The nanobody covered a surface of β-strands and adjoining loops on zymogen granule membrane protein 16-like from Monodelphis domestica, where hydrophobic side chains lay among charged ones. All structures and binding effects described here were computed, not measured.

Target sequence: MLALALLALLCVSAESVQPRESSYNGEYGGEGGEPFSHSGNQLDGPITAIRIRVNRYYIVGLQVRYGKEWSNYVGGSQGNLEEILLFPGESIIHVSGRYKYHVLQLVFVTDMGRYLLFGKATGTSFNAAPLYPNTVLRFLSGRSGSLINAIGFHWDAYPQ

Starting nanobody: QVQLVESGGGSVQAGGSLRLSCAASGQGADIAIWGWFRQAPGKEREGVAALNTGNGKTYYADSVKGRFTVSLDNAKNTVYLQMNSLKPEDTALYYCAAVPLASLLNKRLSRFAYWGQGTQVTVSA

Backbone model:
């Protein structure tokens, strides 16, 4: 009885000490706008497509497809909407960009070697990458209004 | 300007095989990534298979792993999709798509910039 209980406790303890796989970078941008998060959207699956609205100066808005389901659109309506399809199993492994009081540039880099560049190289630079190996971009969060005011990146294991 | 032309579509019974081809021609036809996408009526377009020409790595949707194989003939600038053990749910319009090499080398937007017109695959029960 006591030996079995100690063994069960050790097994539980060993399982609870699993390496962390989730990490976060951000928030990059200003304090304006209202918060948004795709934390719930990650339950629909991996990122499979990205829509970014850009105008001459700003990242205006965004929408992300998780599995087969699009998130709600966030941001403003002034600018050209660009859509990028990710290939199944293709994952974003790095994001760089620029900001001031708003997000000005986003560059997504995928494990297929693609650069998905939006906006212009002006403002304060940032680089976002996962803290743990073999983790990928799982969902976005940030702040939005008539533009994307700020953005943050959530990394975790590719969903099974 | 690069042109992608698919061929090899058609009708087949479940369990059958088809081989799709996609040839690239025109100025700037150096391709970094070849992709096969499909779209069934009323559904979103989805990726099926891809090949990175730089390292030869291949990618497959889970629904086609073990049944479909992507391959490249560099001499003919042609990518192939061998489709085996076909199922009715594989019925779709299949598109070839490409990421140009220049977009990766110049760190430009590396989207699937070139698309074929598609070839129909129909799998009957």
């Amino acid at each position: 009885m006591l030996a079995l209980a100690l063994l069960a406790l050790l097994c539980v303890s060993a399982e609870s000490v699993q390496p962390r796989e989730s990490s976060y970078n951000g928030e990059y941008g200003g304090e304006g706008g209202e918060p948004f998060s795709h934390s719930g959207n990650q339950l629909d699956g991996p990122i499979t497509a990205i829509r970014i609205r850009v105008n001459r100066y700003y990242i205006v808005g965004l929408q992300v497809r998780y599995g087969k389901e699009w998130s709600n659109y966030v941001g403003g309506s002034q600018g050209n909407l660009e859509e990028i399809l990710l290939f199944p199993g293709e994952s974003i492994i790095h994001v760089s960009g620029r900001y001031k009081y708003h997000v000005l540039q986003l560059v997504f880099v995928t494990d297929m070697g693609r650069y998905l560049l939006f906006g212009k190289a002006t403002g304060t630079s940032f680089n976002a990458a996962p803290l743990y190996p073999n983790t990928v971009l799982r969902f976005l969060s940030g702040r939005s209004g008539s533009l994307i005011n700020a953005i943050g990146f959530h990394w975790d294991a590719y969903p099974q | 300007q690069v042109q992608l032309v698919e061929s090899g579509g058609g009708s087949v019974q479940a369990g059958g095989s088809l081989r799709l081809s996609c040839a690239a021609s025109g100025q700037g036809a150096d391709i970094a990534i070849w992709g096969w996408f499909r779209q069934a009526p009323g559904k979103e377009r989805e990726g099926v298979a891809a090949l990175n020409t730089g390292n030869g790595k291949t990618y497959y949707a889970d629904s086609v792993k073990g049944r479909f194989t992507v391959s490249l003939d560099n001499a003919k600038n042609t990518v192939y999709l061998q489709m085996n053990s076909l199922k009715p749910e594989d019925t779709a319009l299949y598109y070839c798509a490409a990421v140009p090499l220049a977009s990766l080398l110049n760190k430009r937007l590396s989207r699937f910039a070139y698309w074929g017109q598609g070839t129909q695959v129909t799998v009957s029960a």

Numbering is sequential along each chain and follows no antibody scheme. Initially, the binder's framework, CDR1 and CDR2 together rested against target Leu85, Phe87, Pro88 and Met112, while CDR3 ran along the target strand from Arg114 to Leu117 and reached Glu82 and Ile84. Each trial was made on, and compared with, the best design so far, called the template.

In the first trial, Ala50Ile/Ser110Ala was predicted to weaken binding. Binder Ala50 had rested on target Phe87, and Ser110 had hydrogen-bonded to target Arg114 and Tyr115. The variant could not be placed reliably. Crowding at position 50 or loss of the serine hydroxyl may have been responsible, but the effects were not separated.

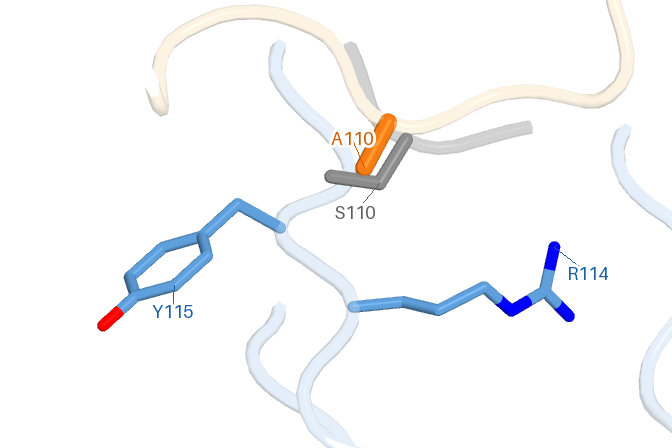
Ser110Ala is shown with the old side chain in gray, the new one in orange, and target Arg114 and Tyr115 in blue. The close-ups each come from a single predicted structure, whose polar contacts are dashed; the text follows the consensus of the predictions, so the two can differ.

Leu109Gly left the modelled interaction about as strong as before. The leucine had lain against target Leu116 and Leu117, whereas glycine only grazed Tyr115. Binder Lys107 also lost its contact with Tyr115, but Arg111 gained a hydrogen bond to the target Leu117 backbone, which may have compensated. The template was unchanged.

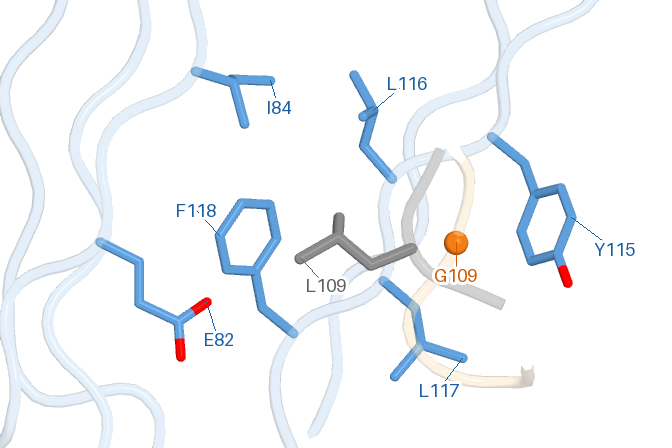
Leu109Gly is shown with target Tyr115, Leu116, Leu117 and Phe118.

The predicted effect of Lys107Arg was neutral, and it was not kept. The lysine had leaned on target Tyr115, and arginine preserved a long, positively charged side chain. The variant's placement was too uncertain to establish whether that contact survived.

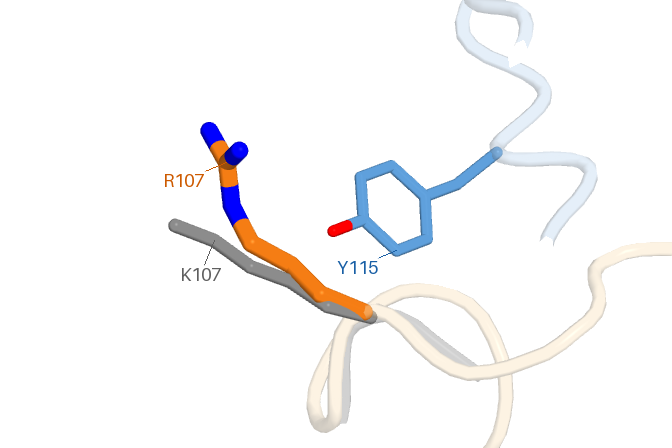
Lys107Arg is shown beside target Tyr115.

With Leu104Phe, the modelled interface improved, and this variant became the template. In CDR3, leucine had only brushed target Gly113, while phenylalanine settled against Gly113 and Arg114. A flat ring plausibly suited the backbone left accessible by glycine. Nearby, binder Arg108 gained contact with target Leu117 as Leu109 withdrew from Leu116 and Leu117.

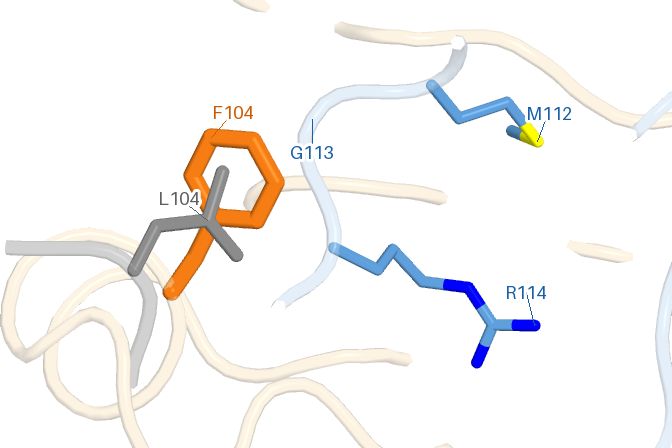
Leu104Phe is shown with target Met112, Gly113 and Arg114.

Ser110Tyr made the modelled interaction much weaker. The serine had fitted against target Arg114 and Tyr115, forming hydrogen bonds that included a backbone pairing with Tyr115. No dependable arrangement emerged for the variant, but a bulky ring probably could not be accommodated where the chains approached so closely.

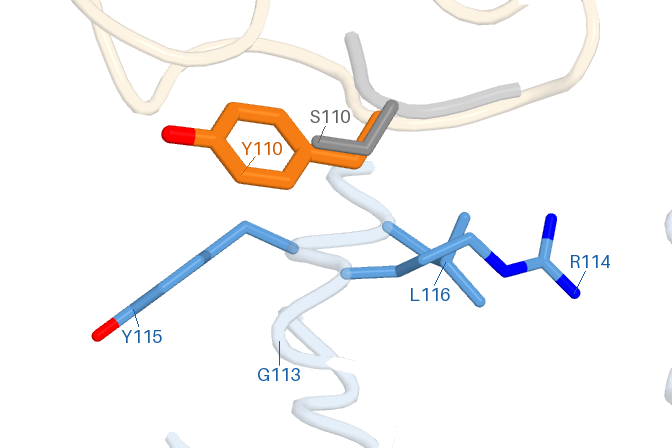
Ser110Tyr is shown with the target strand from Gly113 to Leu116.

Arg111Tyr had a negative predicted effect. The CDR3 arginine had formed a salt bridge with target Glu82 while lying against Ile84. Tyrosine retained Ile84 and reached target Leu116 but lost the salt bridge, suggesting that added hydrophobic contact did not make up for the missing charge.

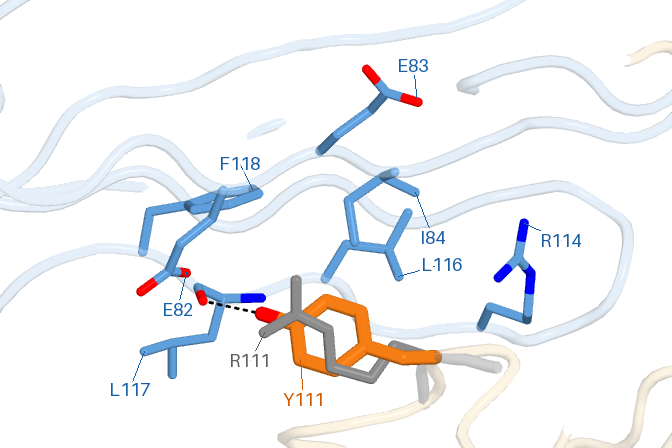
Arg111Tyr is shown with target Glu82, Ile84 and Leu116.

Asn52Arg/Phe104Leu made little difference to predicted binding and was not adopted. In CDR2, arginine lay against target Met112, which asparagine had scarcely reached in the template, while Leu104 kept target Gly113 but not Arg114. Elsewhere, binder Tyr59 gained contacts with target Phe87 and Asp111, and binder Phe37 and Arg45 left Leu85. Gains and losses may have cancelled.

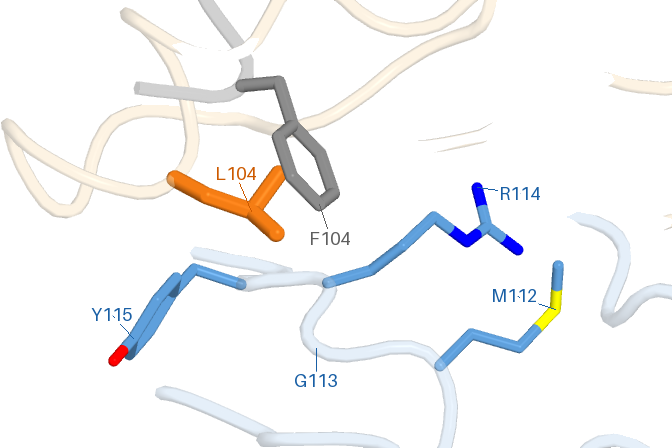
Phe104Leu is shown with target Met112, Gly113, Arg114 and Tyr115.

After Arg108Phe/Ser110Phe, the modelled interface deteriorated sharply. Binder Arg108 had contacted target Leu117, and Ser110 had held the strand at Arg114 and Tyr115. The new contacts could not be assigned reliably. The resemblance to Ser110Tyr pointed to aromatic bulk at position 110, although a cost at 108 could not be excluded.

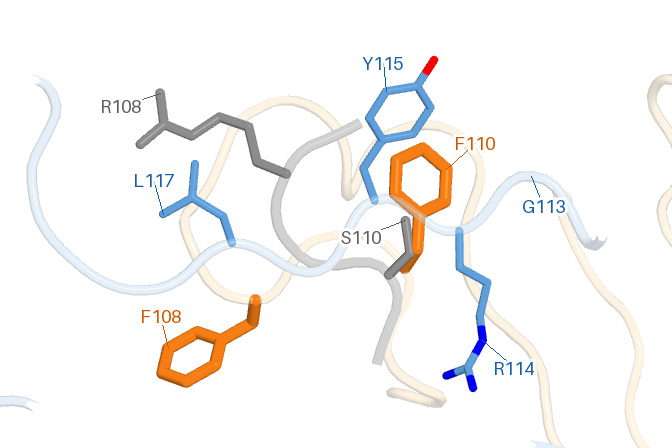
Arg108Phe/Ser110Phe is shown with target Arg114, Tyr115 and Leu117.

Ala50Tyr was predicted to weaken binding greatly. The small CDR2 alanine had sat directly against target Phe87, and the tyrosine variant yielded no trustworthy binding geometry. Limited room beside Phe87 would explain this result and would also fit the earlier decline in the variant containing Ile50.

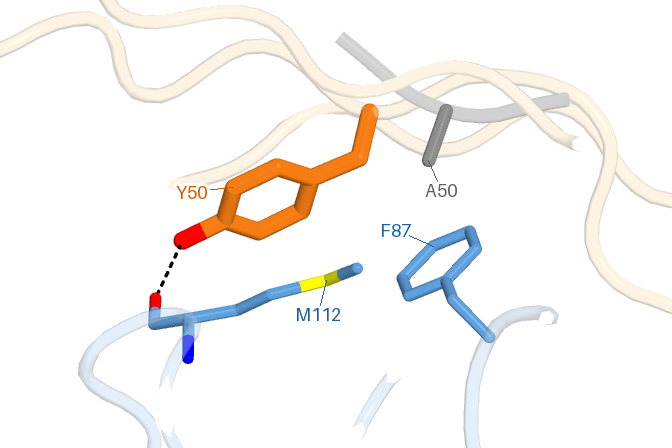
Ala50Tyr is shown with target Phe87 and Met112.

Asn52Leu/Arg111Lys made the modelled interaction much stronger, and both replacements entered the template. Leucine turned a marginal contact with target Met112 into hydrophobic packing, a reasonable match for methionine. Lysine preserved the salt bridge to target Glu82 and the contact with Ile84. Binder Leu109 gained target Leu116 and Phe118, while Ser110 lost its packing and a hydrogen bond at Tyr115. This trial alone could not apportion the gain.

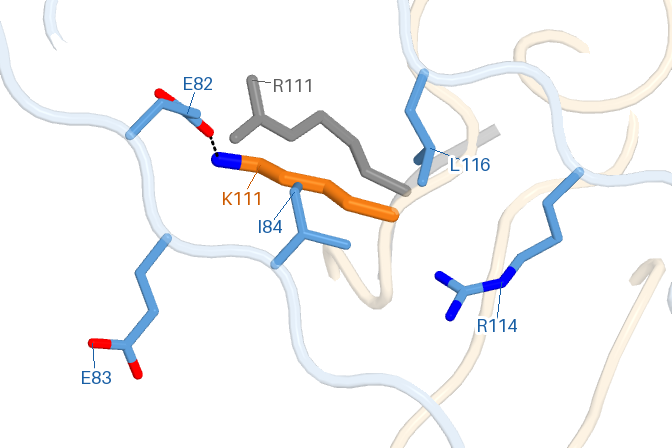
Arg111Lys is shown with target Glu82, Ile84, Arg114 and Leu116.

The predicted effect of the reversal Lys111Arg was negative, so lysine stayed. Arginine retained target Glu82 and Ile84, adding contact with Phe118 and a hydrogen bond to the Leu117 backbone. Binder Ser110 regained its Tyr115 contacts, but Leu109 lost target Leu116 and Phe118. Lysine thus contributed in its own right, perhaps by leaving room for neighbouring packing.

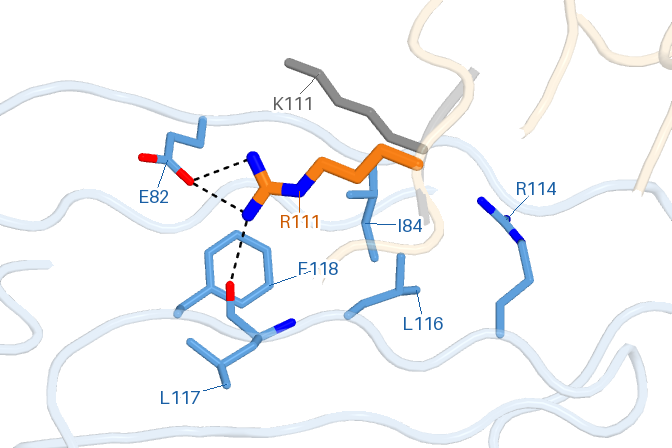
Lys111Arg is shown with target Glu82, Ile84, Leu117 and Phe118.

With Tyr59Ser, predicted binding held steady, and the template was retained. The CDR2 tyrosine had rested on target Met112, whereas serine hydrogen-bonded to the backbone of target Pro88. The new polar contact may have offset the loss of the ring.

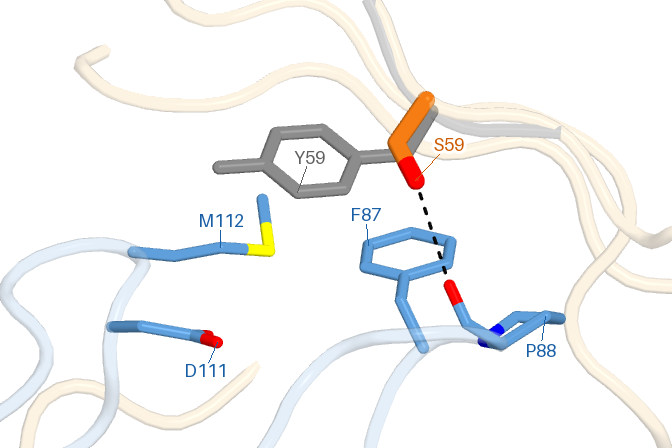
Tyr59Ser is shown with target Phe87, Pro88 and Met112.

Gly35Trp caused the modelled interface to deteriorate. The CDR1 glycine had hardly reached target Phe87, while tryptophan spread across Leu85, Leu86 and Phe87. Although CDR3 gained some contacts, binder Ile33 lost target Met112, Ala61 lost Pro88, and Arg108 lost its backbone pairing with Leu117. The large ring apparently fitted at the expense of the surrounding interface.

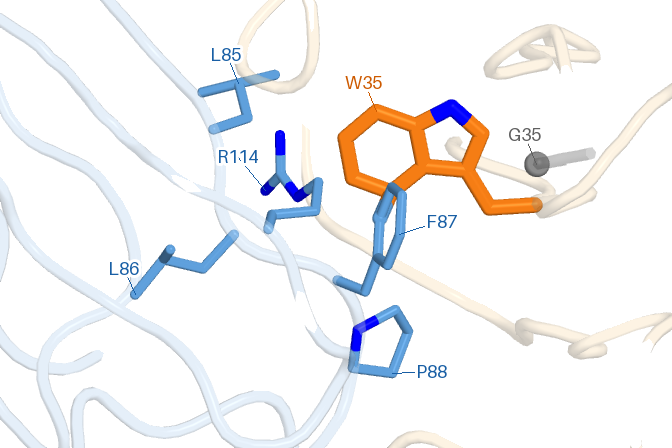
Gly35Trp is shown with target Leu85, Leu86, Phe87 and Pro88.

Arg108Thr had no appreciable predicted effect and was not carried forward. Both residues made the same backbone-to-backbone hydrogen bond with target Leu117. Because that bond did not involve the side chain, the length and charge of arginine appeared dispensable.

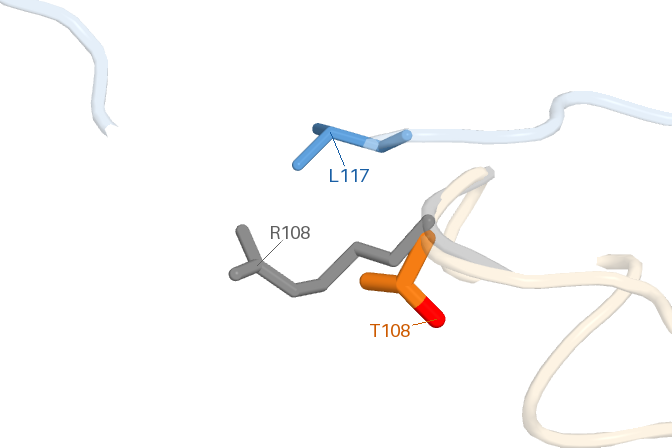
Arg108Thr is shown beside target Leu117.

Val99Ser was predicted to strengthen binding greatly and was taken into the template. In CDR3, valine had only skimmed target Arg114, whereas serine sat against Phe87, and the binder shifted on the surface. Binder Ile33 gained target Phe87, Ala50 gained Pro88, and Glu46 formed a salt bridge with target Lys68. Meanwhile, binder Ala61 left Pro88, and Phe104 left Gly113 and Arg114. The benefit may have come from this overall reseating more than from the serine's own contact.

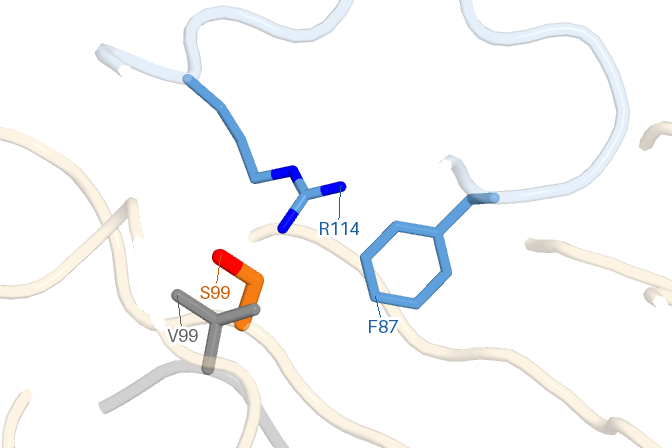
Val99Ser is shown with target Phe87 and Arg114.

With Tyr59Gly/Ala97Arg, the modelled interaction got weaker. Binder Tyr59 had by now covered target Pro88, Gly89 and Met112, and glycine kept only a glancing contact with Pro88. At the base of CDR3, Arg97 retained alanine's contact with target Phe87 and hydrogen-bonded to the Leu85 backbone, but brought positive charge close to target Arg114. Binder Arg45 also lost Leu85. Repulsion, lost packing or both could explain the decline.

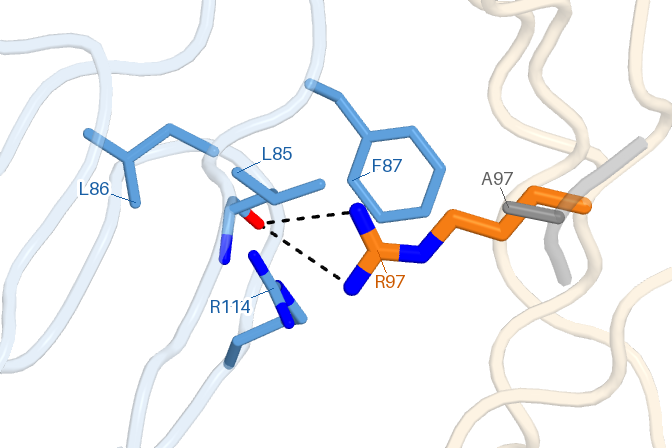
Ala97Arg is shown with target Leu85, Phe87 and Arg114.

Ser99Ile/Lys107Tyr left predicted binding essentially unchanged and was not adopted. Isoleucine kept target Phe87 and added Arg114, while tyrosine made fuller contact with target Tyr115 than lysine had. Binder Phe104 regained Gly113, but Ala97 lost target Phe87 and Phe112 lost Ile84. Tolerance of isoleucine in this pair argued against a strict need for a small or polar residue at 99.

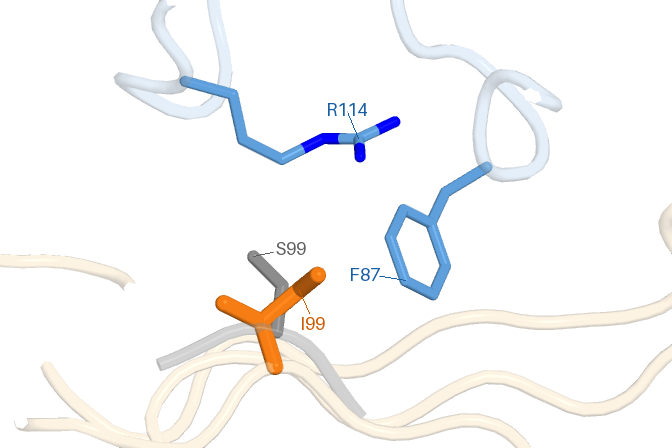
Ser99Ile is shown with target Phe87 and Arg114.

The predicted effect of Tyr59Asn was neutral, and tyrosine stayed. Asparagine maintained contact with target Pro88 and Gly89 but gave up Met112. As with serine earlier, a shorter polar side chain seemed sufficient beside this loop.

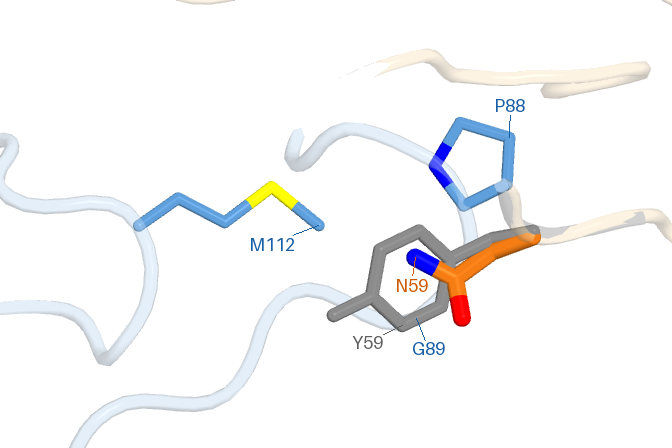
Tyr59Asn is shown with target Pro88, Gly89 and Met112.

The best design overall carried Asn52Leu/Val99Ser/Leu104Phe/Arg111Lys. Its interface was modelled with confidence, and its predicted binding was much stronger than that of the starting nanobody.

Final sequence: QVQLVESGGGSVQAGGSLRLSCAASGQGADIAIWGWFRQAPGKEREGVAALLTGNGKTYYADSVKGRFTVSLDNAKNTVYLQMNSLKPEDTALYYCAASPLASFLNKRLSKFAYWGQGTQVTVSA

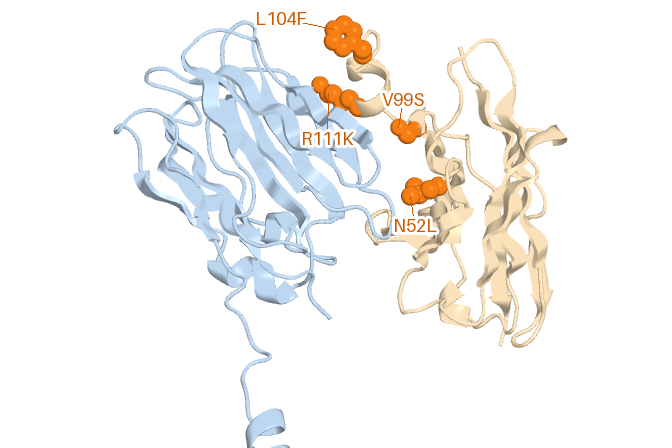
The final complex is shown with the target in pale blue, the binder in pale orange, and side chains that differ from the start as orange spheres.

Overall, the predictions favored close coverage of the target's hydrophobic stretch from Leu85 to Pro88. Binder Ile33 and Phe37 surrounded target Phe87 together with the small Ala50, Ala97 and Ser99, while binder Arg45 and Trp115 covered Leu85. Serine was preferred to valine at 99, although size alone did not explain this. Hydrophobic Leu52 appeared to suit target Met112, but was introduced only as part of a pair. Phe104 helped when introduced, yet lost its packing after the binder shifted.

Along the target strand from Arg114 to Phe118, the predictions favored a small serine at binder position 110 and a positive charge at 111 to pair with target Glu82, with lysine preferred to arginine. Binder Glu46 supplied a complementary charge for target Lys68. Binder positions 59, 107, 108 and 109 tolerated the single replacements tried. The changes to avoid were aromatic bulk at 35, 50 or 110, loss of the charge at 111 and, less certainly, a positive residue at 97 near target Arg114.